Mutating a minibinder against a UDP-sugar hydrolase

The target is UDP-2,4-diacetamido-2,4,6-trideoxy-beta-L-altropyranose hydrolase from Schaedlerella arabinosiphila, possibly one domain of it.

Target sequence: MNIGSGHIMRCLSIADSTDAQEDECWFLTCDNVFENIIHTHGHKNLILNTDYKELNSDLESTKKLVEKYKPSVFFVDSYYVTDFYLSSLYSTCSIAGVKLVYLDDILSFPYSCDVLINYNIYGSDKEREYKELYSRNKNRKVPHLLLGTGYAPLRKEFQNLPERIVRRDAANILVSTGGADSMHLGLALVQAVINGGEIFRTYQFDFIIGPMNGDLEKIKLLASKVPNITLYHNVTSMSALMQKCDVAVSAAGSTLYELCATQTPAITYILADNQIQGAEGFERQGILKNIGDVRVKGCENLAEELIWSAVGLSCEYEERNRIAVLQRSIVDGMGGERIMEVLSHL

Starting binder: MEEEKKKIFFKVNTPVEFLFTKEQFKKALKEFRKEQGDDDDDDDLSLDSEEAVEFAKFLVNNEFTESDLYKYGFEDDDDDDDDGLFKFRVINDN

All structures here are predicted, and every binding outcome is computed from them rather than measured.

1. The first variant carries Pro15→Gln in a binder loop. Of the two, starting design and variant, the far better predicted binder is the variant. Proline packs against target Tyr80, whereas glutamine only grazes target Gly4 and Tyr52. The binder repositions, and its Lys57 gains a salt bridge to target Glu35. Glutamine's own contacts explain little, so a freer backbone may be responsible. This variant becomes the reference.

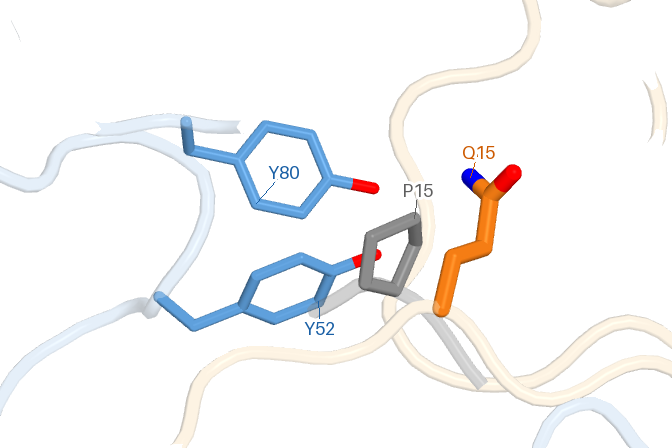
Pro15→Gln with the old side chain in gray, the new in orange, and target Tyr52 and Tyr80 in blue. Each close-up shows one of several predicted models, with close polar atoms joined by dashes; the text goes by what most predictions agree on, which may be fewer bonds.

2. Given Glu66→Asp and Tyr70→His in the binder's third helix, predicted binding drops sharply. The shorter aspartate loses glutamate's hydrogen bond to target His41 and touches Met9 instead. Histidine trades tyrosine's packing on target Met9 and Arg155 for Gly178, and the pose moves. Either loss could matter; the reference stays.

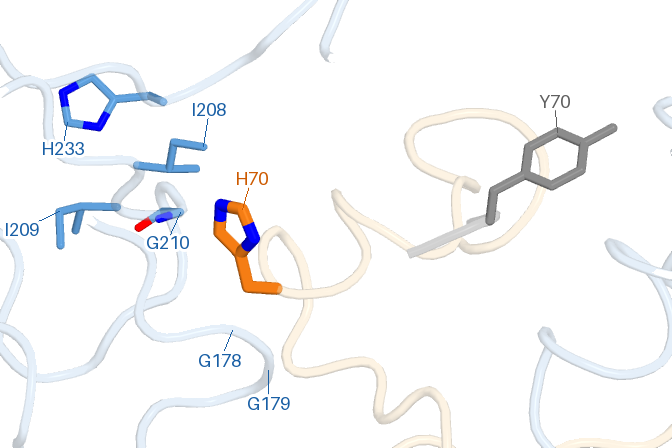
Tyr70→His near target Gly178 and Gly179, with the old binder overlaid on the new pose.

3. Phe10→Tyr with Lys11→Glu, in the binder's first strand, is predicted to be strongly affinity-reducing. Tyrosine keeps phenylalanine's contacts. Glutamate hydrogen-bonds to target Tyr85 but replaces lysine's salt bridge to target Asp58 with like charges side by side. That repulsion is the likelier cause, and neither mutation is kept.

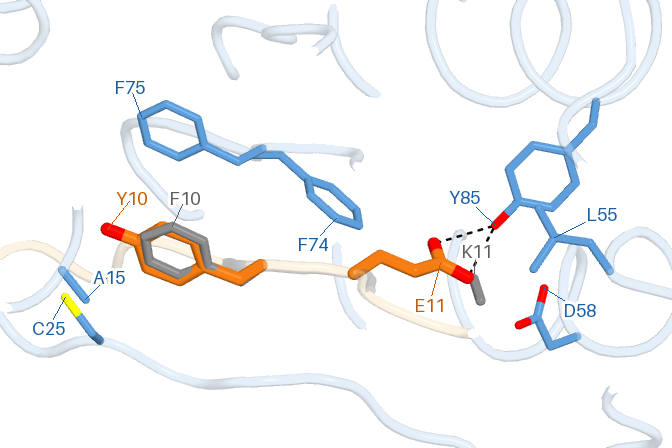
Phe10→Tyr and Lys11→Glu with target Ala15, Asp58 and Tyr85.

4. Between the reference and the Lys6→Tyr, Leu69→Val variant, the far better predicted binder is the reference. Binder position 6, in the first strand, keeps its backbone hydrogen bonds to target Glu22 and Glu24. In the third helix, valine loses leucine's packing on target Met9 and backbone hydrogen bond to Ser5. This suggests position 69 matters, though removing a lysine near target acids could also hurt.

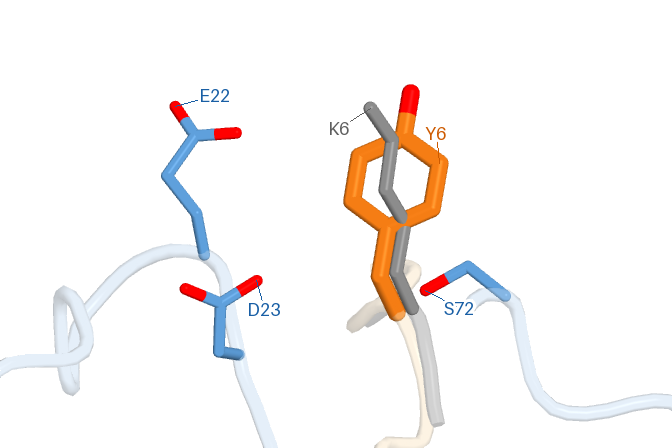
Lys6→Tyr beside target Glu22, Asp23 and Ser72.

5. With Lys11→Leu alone, predicted binding falls steeply. Leucine keeps the strand pairing and adds packing on target Leu28, Val76 and Tyr85, but cannot bond with target Asp58, and the binder shifts. Hydrophobic contact apparently cannot replace a polar partner for that aspartate. Lysine stays.

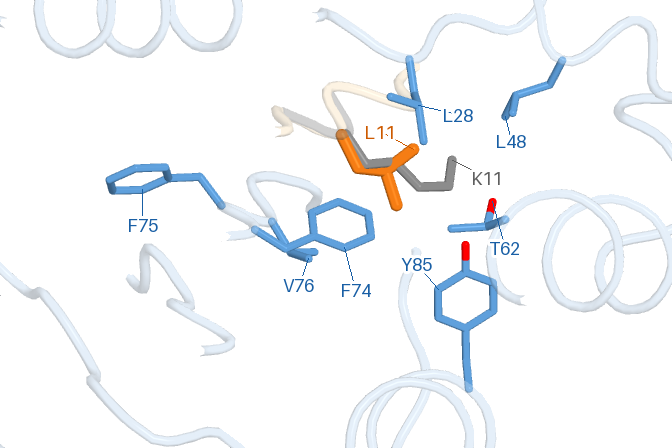
Lys11→Leu among target Leu28, Phe74, Val76 and Tyr85.

6. The prediction for Lys57→Phe with Leu69→Ile is affinity-reducing. In the binder's second helix, phenylalanine gives up the salt bridge to target Glu35 and packs on Phe34 and Ile37. Isoleucine, like valine, loses steady contact with the target. Both branch near the backbone and may lack leucine's reach, but neither is tested alone. The reference is unchanged.

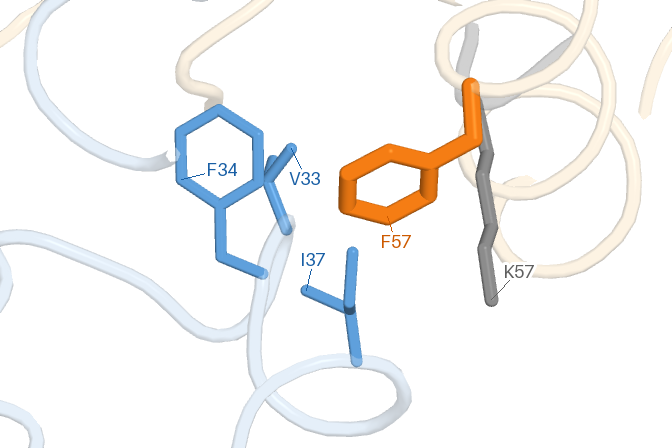
Lys57→Phe near target Val33, Phe34 and Ile37, with the old binder overlaid on the new pose.

7. Of the reference and the Gln24→Val, Lys71→Asn variant, the variant is expected to bind far better. In the binder's first helix, valine packs on target Met212, replacing glutamine's hydrogen bond to that residue's backbone. In the third, asparagine exchanges lysine's bond to the target Thr177 backbone for hydrogen bonds with Ser254 and Thr255. A nonpolar group suits methionine and an amide suits hydroxyls, so either could contribute. Both enter the new reference.

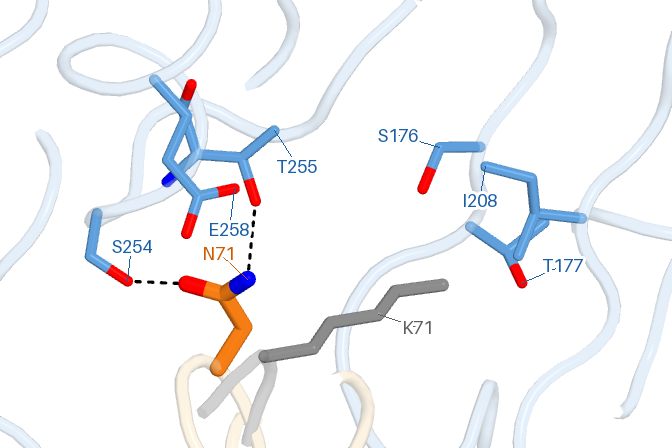
Lys71→Asn with target Thr177, Ser254 and Thr255.

8. Given Phe74→Glu in a binder loop, predicted binding stays about level. Phenylalanine only brushes target Asn2 and Ile3, while glutamate hydrogen-bonds to target Ser254. Binder Asn71, however, loses its bonds to target Thr255, so gain and loss may cancel. The mutation is not kept.

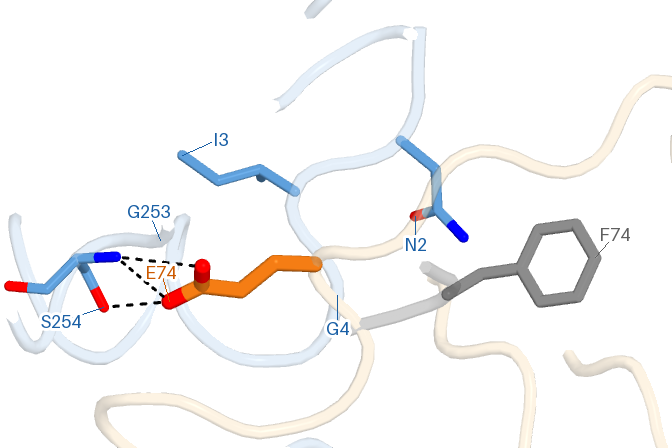
Phe74→Glu near target Asn2, Ile3 and Ser254, with the old binder overlaid on the new pose.

9. Tyr70→Ala is computed to be strongly affinity-reducing. Tyrosine lies against target Met9 and Arg155, whereas alanine makes no lasting contact and the pose changes. Together with the histidine variant, this suggests that the large ring helps seat the binder's third helix. Tyrosine stays.

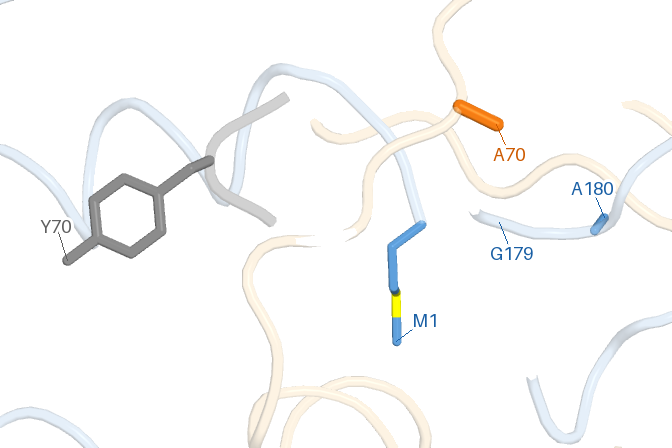
Tyr70→Ala near target Met1, Gly179 and Ala180, with the old binder overlaid on the new pose.

10. Between the reference and the Val53→Arg, Lys57→Arg variant, neither is clearly the better predicted binder. In the binder's second helix, Arg53 packs on target Asp31, which valine scarcely reaches. Arg57 preserves the salt bridge to target Glu35 and adds hydrogen bonds to Asn32 and Asn36. Packing lost around binder Val12 and Asn13 may offset these additions. The reference stands.

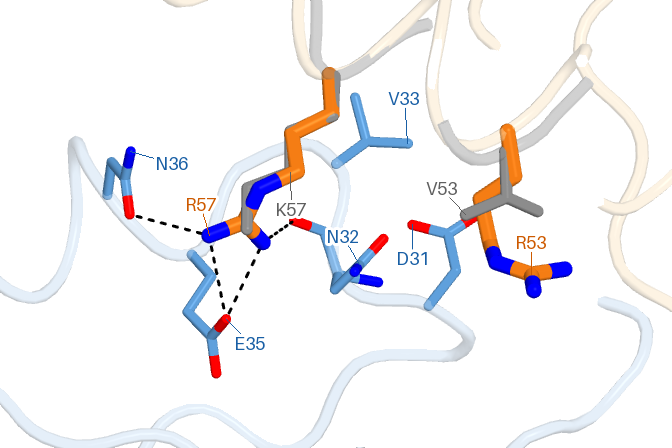
Val53→Arg and Lys57→Arg with target Asp31, Asn32, Glu35 and Asn36.

11. With Phe10→Tyr alone, predicted binding holds roughly steady. The ring still sits among target Cys11, Ile14, Ala15, Cys25, Phe27 and Phe75, and gains a hydrogen bond to the Ala15 backbone. Although the reference has since changed, this tolerance points to Lys11→Glu as the problem in variant 3. Phenylalanine is retained.

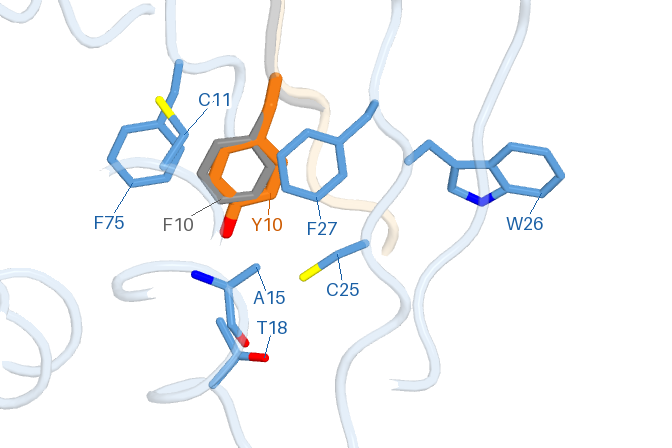
Phe10→Tyr among target Cys11, Ala15, Phe27 and Phe75.

12. Phe9→Leu with Phe74→Glu is modelled as roughly affinity-neutral. In the binder's first strand, the smaller leucine loses target Leu28, Leu65 and Tyr69 but keeps Trp26, Pro71, Phe74 and the backbone pairing. The new glutamate again bonds to target Ser254. The remaining hydrophobic contact seems sufficient here, and the reference stays.

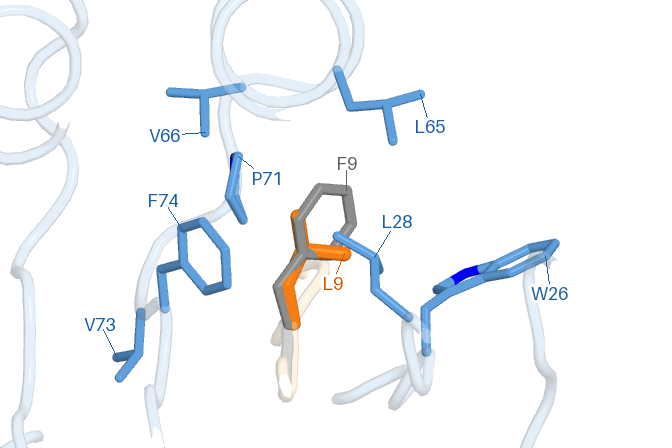
Phe9→Leu among target Trp26, Leu28, Leu65 and Phe74.

13. Of the reference and the Lys11→Tyr variant, neither has a clear predicted advantage. The salt bridge goes, but tyrosine hydrogen-bonds to target Asp58 and Tyr85 and packs more widely, reaching Leu48, Val76 and Val81. Set beside glutamate and leucine, this suggests that position 11 needs a hydrogen-bond donor for Asp58, not necessarily a charge. The reference keeps lysine.

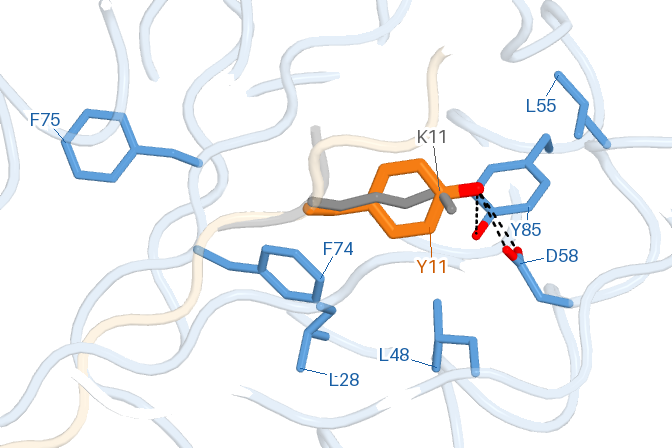
Lys11→Tyr with target Leu48, Asp58, Phe74 and Tyr85.

14. Given Lys7→Ser and Phe9→Leu in the binder's first strand, predicted binding drops sharply. Serine keeps the backbone bonds to target Ser72 but loses lysine's packing on Trp26 and Tyr69. Leucine loses target Leu65 and Tyr69. Since variant 12 tolerates leucine, the likely cause is serine, or shortening both neighbours together. Neither is kept.

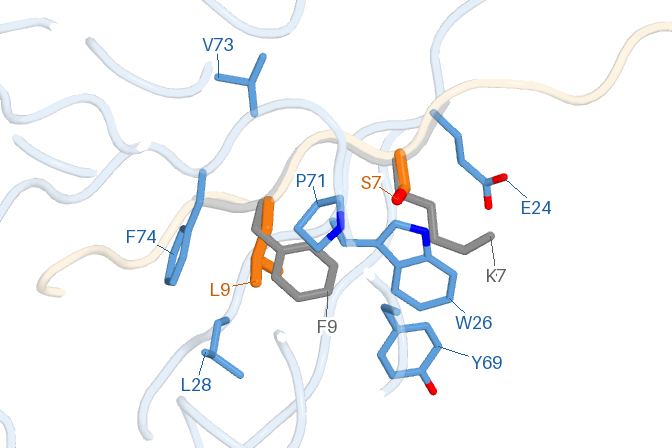
Lys7→Ser and Phe9→Leu with target Trp26, Tyr69 and Pro71.

The best design is variant 7, carrying Pro15→Gln, Gln24→Val and Lys71→Asn. It is predicted to bind far better than the start, with a confidently modelled interface.

Final binder: MEEEKKKIFFKVNTQVEFLFTKEVFKKALKEFRKEQGDDDDDDDLSLDSEEAVEFAKFLVNNEFTESDLYNYGFEDDDDDDDDGLFKFRVINDN

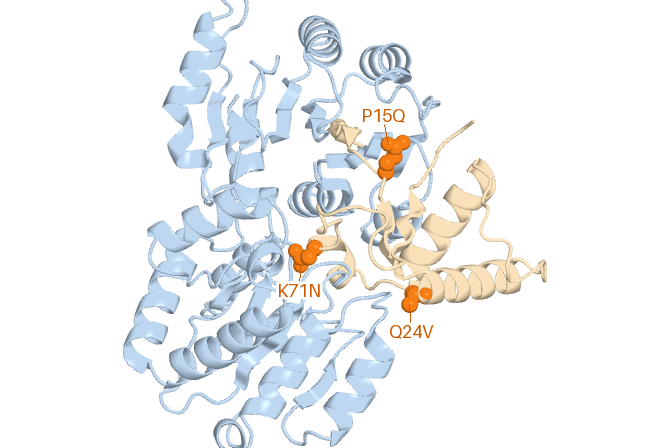
The final complex, with the target pale blue, the binder pale orange and the mutated side chains as orange spheres.

The predictions favor a binder whose first strand pairs with target strands on both sides. That strand appears to want a long side chain at 7, hydrophobic residues at 8 and 9, an aromatic ring at 10, and lysine or tyrosine at 11 for target Asp58. In the helices, they favor a positive charge at binder position 57 for target Glu35, Glu66 for target His41, and Leu69 and Tyr70 against target Met9, with only Tyr70 tested alone. They also favor glutamine over proline at 15, and the pairing of Val24 on target Met212 with Asn71 at target Ser254 and Thr255. Avoid an acidic or purely hydrophobic side chain at 11 and a small one at 70, and be wary of valine or isoleucine at 69 or of trimming 7 and 9 together.